# Redesigning a helical minibinder for a rubrerythrin diiron-binding domain

The target is a rubrerythrin diiron-binding domain-containing protein from a Deltaproteobacteria bacterium, possibly one domain of a longer chain. Rubrerythrins are non-heme iron proteins associated with protection against oxidative stress. The binder is a helical minibinder of 79 residues.

Target sequence: MKSIFRKLAKKHASKIEAGSSELEALEMGIEFESAAIKYYEDHLKRAEKPLECKFVEHLVEEEREHRKILENLKYYYTDPEGWLMEKGRAGLDGA

Starting binder sequence: SLEEKVDALLEAFEAGEISPEDTADSIRELINEGGIEEESLVDFLIDILKDFPGNPEIGMIMLEALPALLDEAEARESQ

Co-folded model of the target and the binder:
């Protein structure tokens, strides 16, 4: 468990110390969420108890929702015109 | 209440006062002392997680402790 986050923290430590941009912070957050999801999905394959599976499935769903939020915000920072066009189309499609 | 004690423990973890491993051990001690039923344990932990959104380490700590928590709750109910 801890070694996955320690590896990711080491990978990004120099960026944090150098005053990372918002985009780099979002990329780090998405990597942490993806690593957490992978950790939980691998754990689910080995879980034997139904209650353990129930808890892990809840964790996976929460981390997927968190990752979607970060990915949407990253999309805004990398392509704000495309992001606005998609939000505009969603509003025009609104019933 | 047991919820308040676990919340306080996790707040100390987020403040950097307790290691992840010691936090998992302390959660086990608190829940065993409180005697929560096996069938209620996961819902209890899920409710606690609502107080700590966006921190995947807390879910990992709970999951690390969970197999022992389930075994210990089962053992209490077999007595």
């Amino acid at each position: 468990m801890k070694s996955i986050f320690r590896k990711l923290a080491k990978k990004h430590a120099s960026k944090i110390e150098a005053g990372s941009s918002e985009l780099e912070a979002l990329e780090m957050g998405i990597e942490f969420e993806s690593a957490a999801i992978k950790y939980y999905e691998d754990h689910l394959k080995r879980a034997e108890k139904p209650l353990e599976c129930k808890f892990v499935e809840h964790l996976v769903e929460e981390e997927r929702e968190h990752r979607k939020i970060l990915e949407n915000l990253k999309y805004y920072y990398t392509d704000p015109e495309g992001w606005l066009m998609e939000k505009g189309r969603a509003g025009l499609d609104g019933a | 209440s047991l919820e308040e004690k676990v919340d306080a423990l996790l707040e100390a973890f987020e403040a950097g006062e307790i290691s992840p491993e010691d936090t998992a051990d302390s959660i086990r001690e608190l829940i065993n002392e409180g005697g929560i039923e096996e069938e209620s344990l996961v819902d209890f932990l899920i409710d606690i997680l609502k107080d700590f959104p966006g921190n995947p380490e807390i879910g990992m700590i709970m999951l690390e402790a969970l197999p022992a928590l389930l075994d210990e709750a089962e053992a209490r109910e077999s007595q």

All structures and outcomes here are computed; nothing has been measured in a laboratory, and whether any of these designs binds is unknown.

The site lies mostly on the target's helices. Its center is greasy and aromatic: target Phe55, with Tyr40, His43, Val56 and Leu59 around it, and Phe5, Ala36 and Tyr39 to one side. Charged residues surround this patch, among them target Lys49, Glu52, Lys54, Glu62 and Glu63. The starting binder covers the site with two helices. From helix 3, binder Val42, Leu45, Ile46 and Leu49 meet Phe55, while Asp43 forms a salt bridge with Lys54. From helix 4, binder Pro56, Met60, Leu63, Leu66 and Leu70 run along the site, and Asp71 pairs with Lys49. Each variant below is compared with the best design so far, which at first is the starting binder.

1. The first variant combines I46F, G59L and M60R. It yields a binder that, compared to the best design so far, is predicted to grip the target far less firmly, so the starting design stands. Before the change, binder Ile46 sits against target Phe55 and His58, Gly59 makes only light contact with Tyr40, Phe55 and Leu59, and Met60 covers Met1, Phe5, Ala36, Tyr39 and Tyr40. With the mutations, the model finds no placement it trusts, so there are no new contacts to interpret. All three side chains become larger, and fitting them together may be difficult, but nothing here separates their effects.

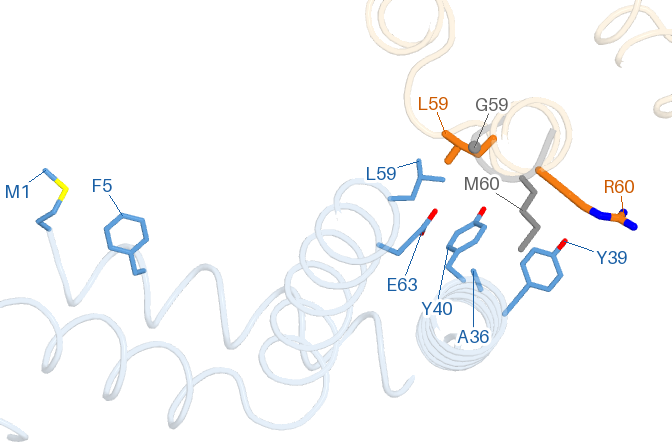
Close-up of M60R and G59L on the binder, with the old side chains in gray, the new ones in orange, and target residues including Phe5, Tyr39, Tyr40 and Leu59 in blue. Each close-up shows one of several predicted models, with close polar atoms joined by dashes; only those that persist from model to model count as bonds in the text.

2. The next variant carries V42K, L63I and L66Y. Its engagement with the target likely fades, and by a large margin; the starting design is kept. Binder Val42 originally touches target Leu51, Lys54 and Phe55. Leu63 fills the space among Tyr40, His43, Phe55, Val56 and Leu59, and Leu66 rests on Glu52 and Phe55. The altered binder has no reliable modelled pose. One plausible contributor is Lys42, which would bring a positive charge toward target Lys54, though the three mutations are not tested apart.

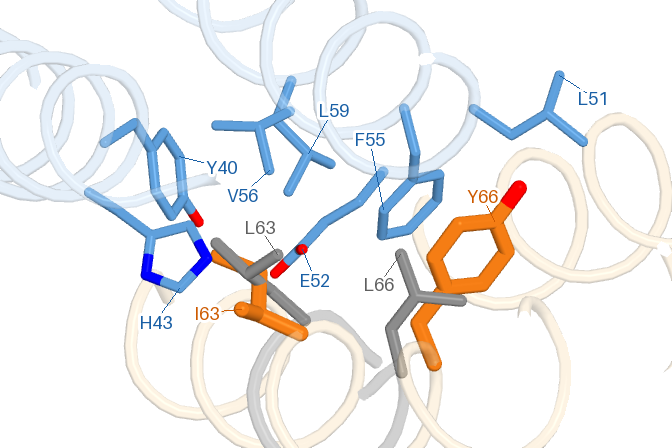
Close-up of L63I and L66Y on the binder, near target Tyr40, His43, Glu52, Phe55 and Leu59.

3. Here P56E is paired with E64D. The call, as a prediction: worse, and the starting design remains the reference. Binder Pro56 begins against target Phe5, with its backbone hydrogen-bonded to Tyr40. Glu56 instead lies against Phe32 and Glu63, with Glu33 also near. Asp64 gains a hydrogen bond to Tyr39, where Glu64 had only grazed Met1. Elsewhere, the backbone bond from Met60 to Tyr40 disappears, as do contacts from Glu38 to Leu51 and from Leu70 to Glu52. Repulsion between Glu56 and the two target glutamates is a reasonable inference for the decline.

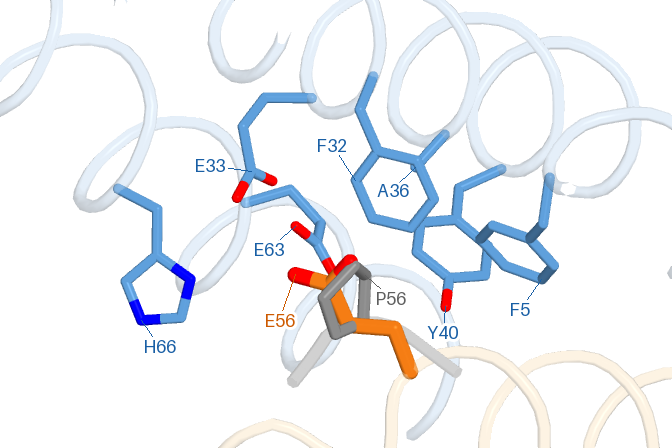
Close-up of P56E on the binder, with target Phe5, Phe32, Glu33, Tyr40 and Glu63.

4. This variant joins P20Y in helix 2 with L70D in helix 4. Relative to the best design so far, the pair is predicted to make the binder a far poorer one for this target, and neither mutation is carried forward. Binder Pro20 starts against target Lys2, and Leu70 against Lys49, Leu51 and Glu52. Afterward, neither Tyr20 nor Asp70 holds a lasting contact. The neighboring salt bridge from Asp71 to Lys49 is lost too, along with Leu63's contact with Leu59. Asp70 gives up a greasy side chain for a charged one beside Leu51 and Glu52, which probably hurts, but the share due to Tyr20 is unknown.

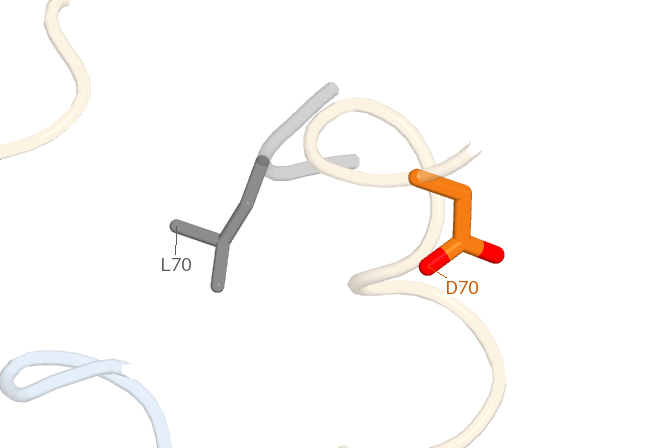
Close-up of L70D, with the old binder laid onto the new pose; no target residue is close enough to be drawn.

5. D43Q and L66K come next. Together they yield a binder predicted to grip the target far less firmly than the best design so far, which is still the starting design. Binder Asp43 forms the salt bridge with target Lys54, and Leu66 lies on Glu52 and Phe55. No dependable pose emerges for the variant. Gln43 is neutral and cannot replace that salt bridge, while Lys66 puts a charge where a greasy side chain had met Phe55; either change, or both, could contribute.

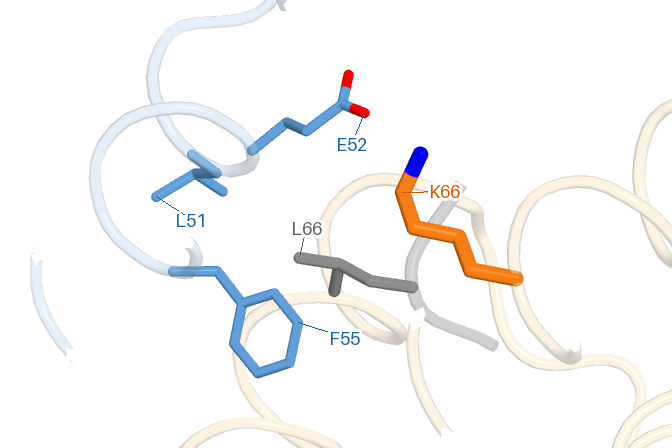
Close-up of L66K on the binder, near target Leu51, Glu52 and Phe55.

6. In this variant the mutations are I46Q, E64I and L66M. Engagement with the target likely fades, again by a large margin, and the starting design is retained. The direct contacts change surprisingly little: Gln46 still meets target Phe55 and His58, and Met66 still meets Glu52 and Phe55. Ile64 merely brushes Tyr39. The losses lie elsewhere, in Val42's contact with Lys54, Asp43's salt bridge with the same lysine, and Met60's backbone bond to Tyr40. Polar Gln46 is perhaps less suited than isoleucine to the face of Phe55, but the contacts alone don't account for so large a drop.

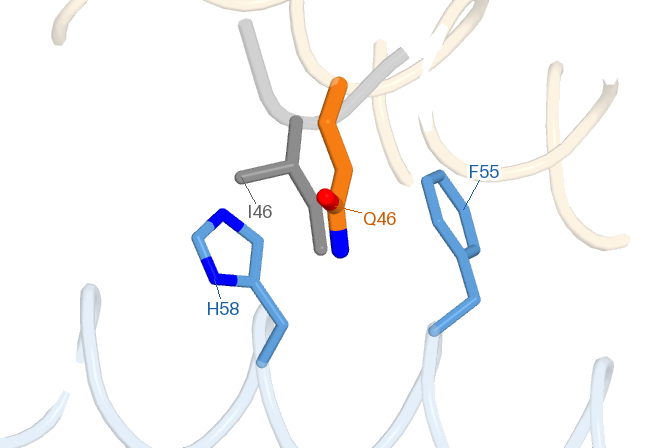
Close-up of I46Q on the binder, facing target Phe55 and His58.

7. L41I and G59N are introduced together. The call, as a prediction: better, so both mutations enter the best design so far. Binder residue 41 has no lasting target contact either before or after. Residue 59 changes more: glycine only skims Tyr40, Phe55 and Leu59, whereas Asn59 rests on Leu59 and hydrogen-bonds to target Glu63. Some contacts are given up, including Pro56's backbone bond to Tyr40 and Met60's contacts with Phe5 and Ala36. The polar side chain of Asn59 offers a likely reason for the gain, although L41I is not tested separately.

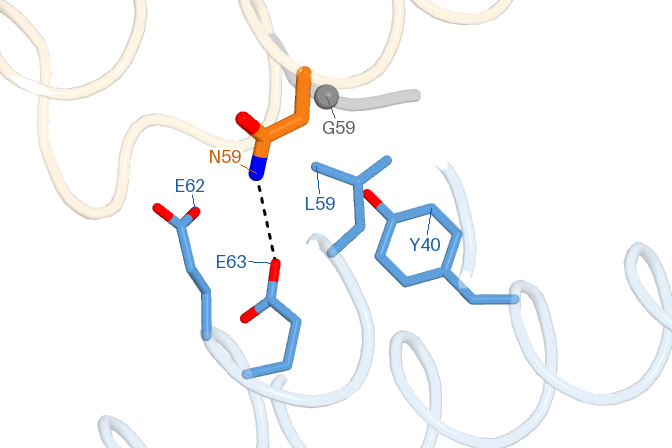
Close-up of G59N on the binder, with target Tyr40, Leu59, Glu62 and Glu63.

8. V42I and L49Y are now added to the updated design. Relative to it, they are predicted to make a far poorer binder of the target, and both are dropped. Binder Val42 touches target Leu51, Lys54 and Phe55, and Leu49 also lies on Phe55. The model reaches no convincing pose with the replacements. V42I is a mild change, adding a little bulk, while L49Y adds an aromatic ring and a polar hydroxyl. Crowding around Phe55 is possible, but with no pose to inspect it remains a guess.

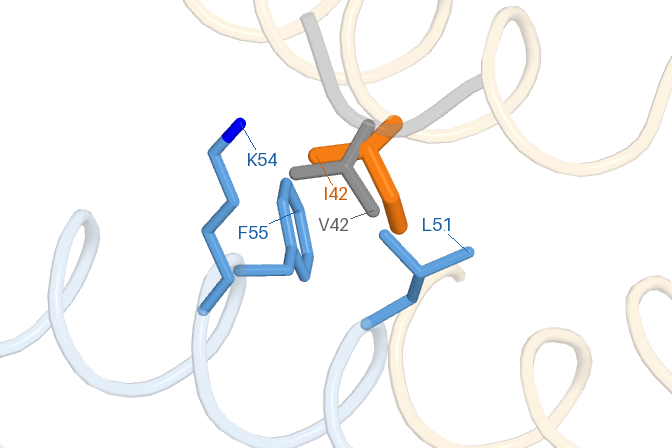
Close-up of V42I on the binder, near target Leu51, Lys54 and Phe55.

9. P56F is paired with E64A. The resulting binder is predicted to grip the target more firmly than the best design so far, and it takes that place. In the current design, binder Pro56 touches only target Phe32. Phe56 reaches Phe32, Ala36 and Tyr40. Residue 64 has no lasting contact in either form. The larger, aromatic and uncharged side chain at 56 suits these neighbors, which is the likelier source of the gain, though E64A may also play a part.

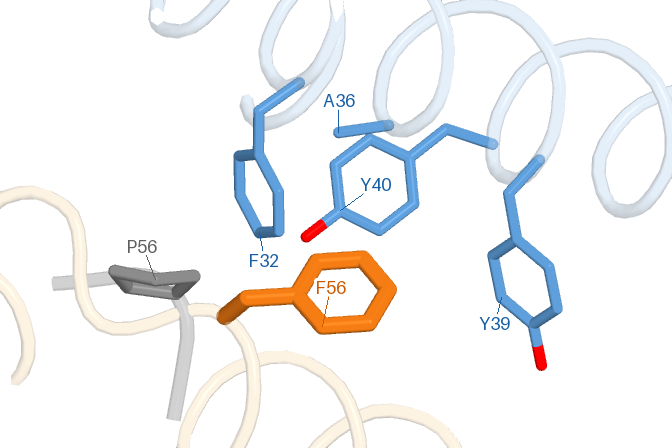
Close-up of P56F on the binder, with target Phe32, Ala36, Tyr39 and Tyr40.

10. This variant tests L30A and L45M. Its engagement with the target likely remains steady, so the best design so far is left unchanged. Binder residue 30, in helix 2, lacks a lasting target contact with either side chain. Residue 45 lies on target Phe55 as leucine and still does as methionine. Both are greasy and flexible enough to cover an aromatic ring, which is consistent with the even result.

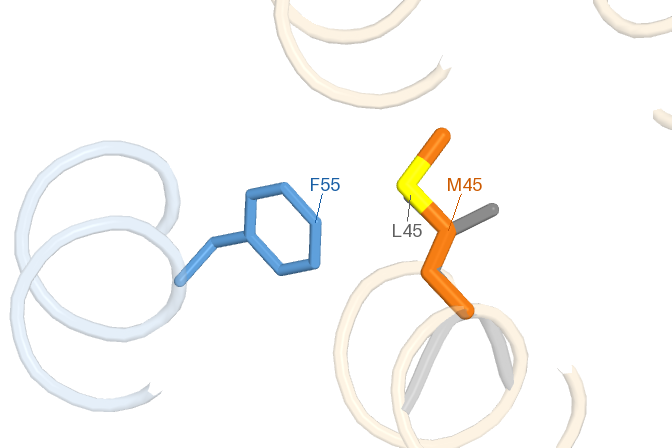
Close-up of L45M, with the old binder laid onto the new pose, facing target Phe55.

11. L66R and L70F alter two neighboring turns of helix 4. The call, as a prediction: far worse, and neither is kept. Binder Leu66 covers target Glu52 and Phe55, while Leu70 covers Lys49, Leu51 and Glu52. The variant has no pose the model can stand behind. Arg66 would place a charge against Phe55, a probable cost even with Glu52 nearby; the effect of Phe70 cannot be told apart here.

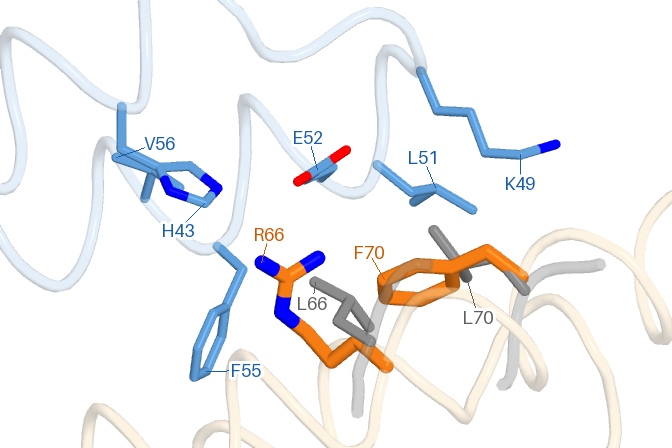
Close-up of L70F and L66R, with the variant laid onto the earlier design's pose, near target Lys49, Leu51, Glu52 and Phe55.

12. The mutations E38I, N59F and L63R are made together. Relative to the best design so far, they are predicted to give a far poorer binder of the target, so that design stands. Binder Glu38 rests on target Leu51, Asn59 hydrogen-bonds to Tyr40 and touches Leu59, and Leu63 meets Tyr40, His43 and Phe55. None of the replacements can be placed with confidence. Arg63 would carry a charge into the greasy center of the site, and Phe59 could not reproduce the side-chain hydrogen bond of Asn59. Both are plausible costs.

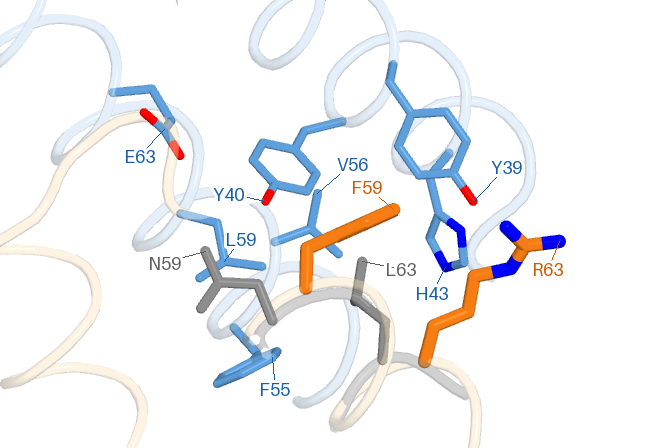
Close-up of N59F and L63R, with the variant laid onto the earlier design's pose, near target Tyr40, His43, Phe55 and Leu59.

13. L49F and F56Y come as a pair. They yield a binder predicted to grip the target far less firmly than the best design so far, and are set aside. Binder Leu49 lies on target Phe55, but Phe49 has no lasting contact. Tyr56 touches Phe5 and Ala36, without the earlier contacts to Phe32 and Tyr40. Leu63 gains Val56, while Glu38, Met62 and Glu74 lose their contacts with Leu51, Phe55 and Lys49 respectively. The lost cover over Phe55 fits the decline, but the two mutations remain entangled.

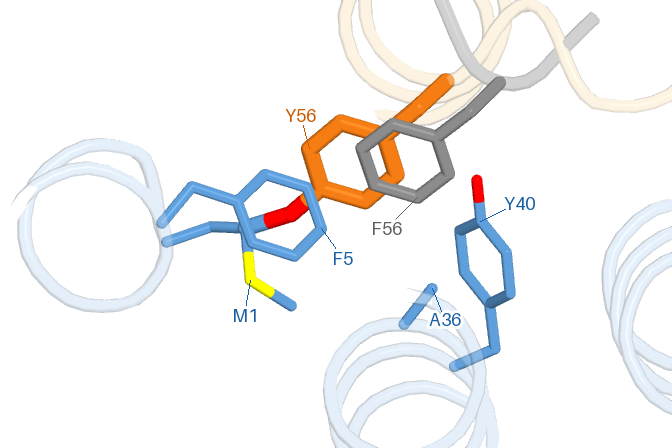
Close-up of F56Y, with the old binder laid onto the new pose, near target Met1, Phe5, Ala36 and Tyr40.

14. D43L and L63A are tried next. Engagement with the target likely fades, and the best design so far is unchanged. Binder Asp43 loses its salt bridge with target Lys54, and Leu43 finds no lasting contact in return. Leu63 had met Tyr40, His43 and Phe55; the much smaller Ala63 only grazes His43, Phe55 and Leu59. Lost charge pairing and lost greasy surface both offer reasonable explanations.

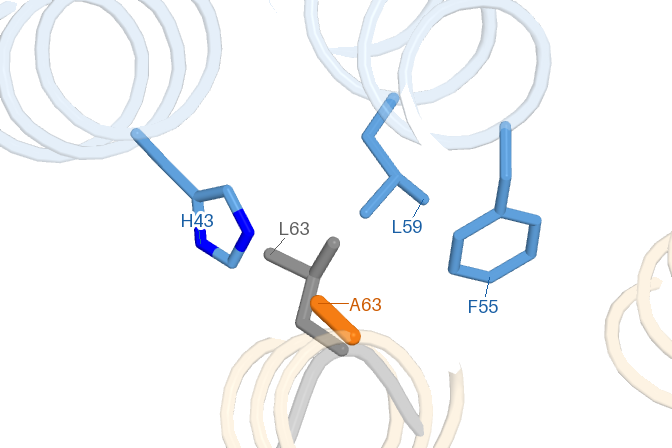
Close-up of L63A, with the old binder laid onto the new pose, near target His43, Phe55 and Leu59.

15. P67L and L70A change the far part of helix 4. The call, as a prediction: worse, so the previous design is kept. Leu67 makes firmer contact with target Glu52 than Pro67 did. Ala70, however, keeps only Lys49, losing Leu51 and Glu52. Leu63 exchanges Tyr40 for Val56, and Leu66 exchanges Glu52 for Leu51. The shorter side chain at 70 likely covers too little of the target, and the gain at 67 does not visibly compensate.

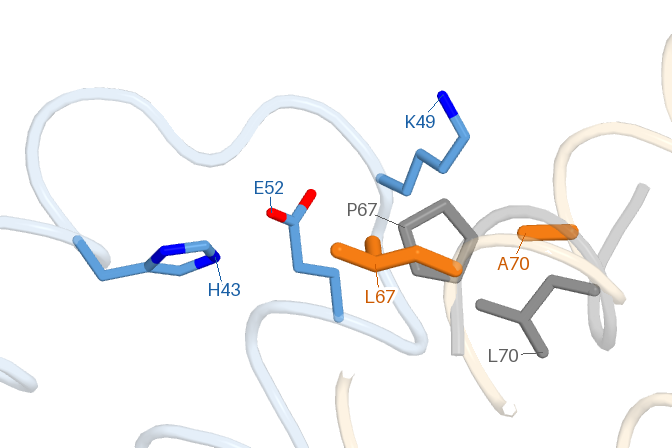
Close-up of L70A and P67L, with the old binder laid onto the new pose, near target His43, Lys49 and Glu52.

16. This variant pairs F56L with L70M. Relative to the best design so far, it is predicted to be a far poorer binder of the target, and neither mutation is adopted. Binder Phe56 rests on target Phe32, Ala36 and Tyr40, whereas Leu56 has only faint contact with Phe5, Ala36, Tyr40 and Glu63. Met70 keeps Lys49 and Leu51 but loses Glu52. Glu38's contact with Leu51 and Glu74's salt bridge with Lys49 also vanish. Losing the aromatic ring at 56 probably matters, though Met70 may share the cost.

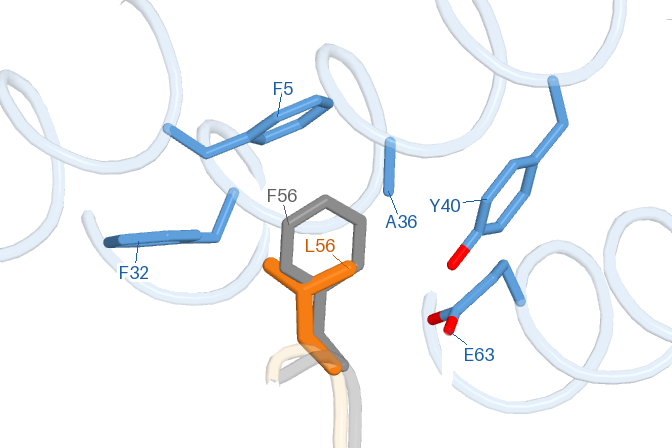
Close-up of F56L, with the old binder laid onto the new pose, near target Phe5, Phe32, Ala36, Tyr40 and Glu63.

17. E38K, V42A and L70F are combined. The result is a binder predicted to grip the target far less firmly than the best design so far, which carries on unaltered. Lys38 barely reaches target Leu51, and Ala42 only skims Leu51, Lys54 and Phe55, where valine had made fuller contact. Phe70 holds Leu51 and Glu52 but not Lys49, and Glu74 loses its salt bridge with that lysine. Reduced greasy cover from the small Ala42 is one likely factor among three mutations.

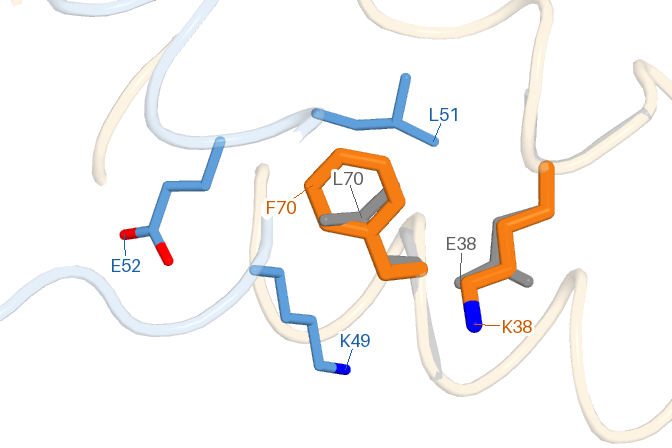
Close-up of L70F and E38K, with the old binder laid onto the new pose, near target Lys49, Leu51 and Glu52.

18. G54L, M60K and L63I are brought in together. Engagement with the target likely intensifies, and all three mutations join the best design so far. Binder Gly54, in a loop, had only grazed target His66; Leu54 rests on Glu62, Glu63 and His66. Lys60 keeps Tyr39 and adds Met1. Ile63 retains Tyr40, His43 and Phe55 while adding Val56 and Leu59, and Asn59 gains a contact with Tyr40. The broader contact offers a plausible reason for the improvement, but the mutations' separate contributions are unknown.

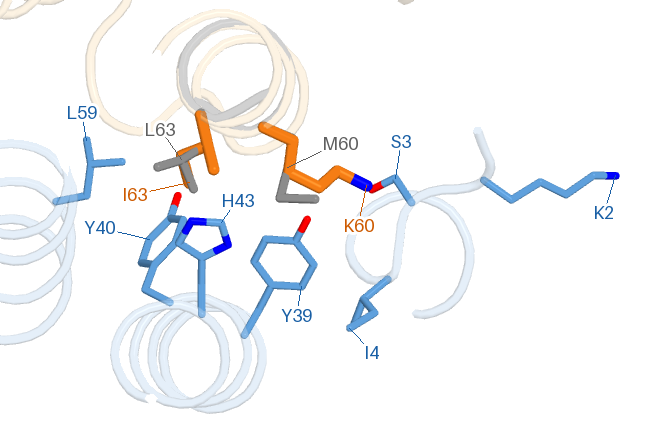
Close-up of L63I and M60K, with the old binder laid onto the new pose, near target Tyr39, Tyr40, His43 and Leu59.

This last variant is the overall best. It differs from the start by L41I, G54L, P56F, G59N, M60K, L63I and E64A, and is predicted to be a far better binder than the starting design.

Final binder sequence: SLEEKVDALLEAFEAGEISPEDTADSIRELINEGGIEEESIVDFLIDILKDFPLNFEINKIMIAALPALLDEAEARESQ

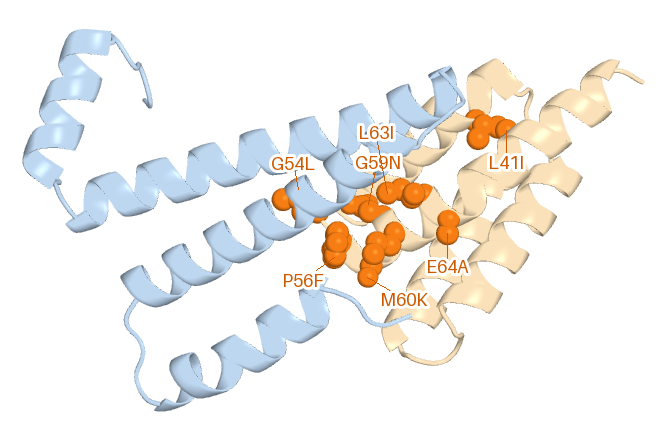
The whole final complex, with the target in pale blue, the binder in pale orange, and the side chains that differ from the start as orange spheres.

What this target wants from a binder, as far as the predictions show, is a greasy core with well-placed polar contacts around it. Target Phe55 is the main anchor. Around it the predictions favor valine at binder position 42, leucine or methionine at 45, isoleucine at 46 and leucine at 49. Every replacement tried at 42, 46 and 49 comes in a losing combination, including mild ones, so these positions deserve caution, even though no replacement there is tested alone.

On helix 4, position 63 favors a branched, greasy side chain. Isoleucine appears in both a losing and a winning combination, so its company matters; arginine and alanine appear only in losing ones. Leucine is the safest choice at 66 and 70, where charged, aromatic, smaller or merely different greasy replacements all accompany declines. Position 56 favors phenylalanine over the proline, glutamate, tyrosine and leucine also seen there, with the doubt that comes from paired mutations.

At the edges, the predictions favor keeping Asp43 opposite target Lys54 and Asp71 opposite Lys49. Asparagine suits position 59, where it can hydrogen-bond, and leucine at 54 adds useful contact. Lysine is acceptable at 60 in the final setting, although arginine there belongs to a losing combination. The main things to avoid are charges pressed against Phe55, negative charge near target Glu33 and Glu63, and small side chains where the greasy core needs cover.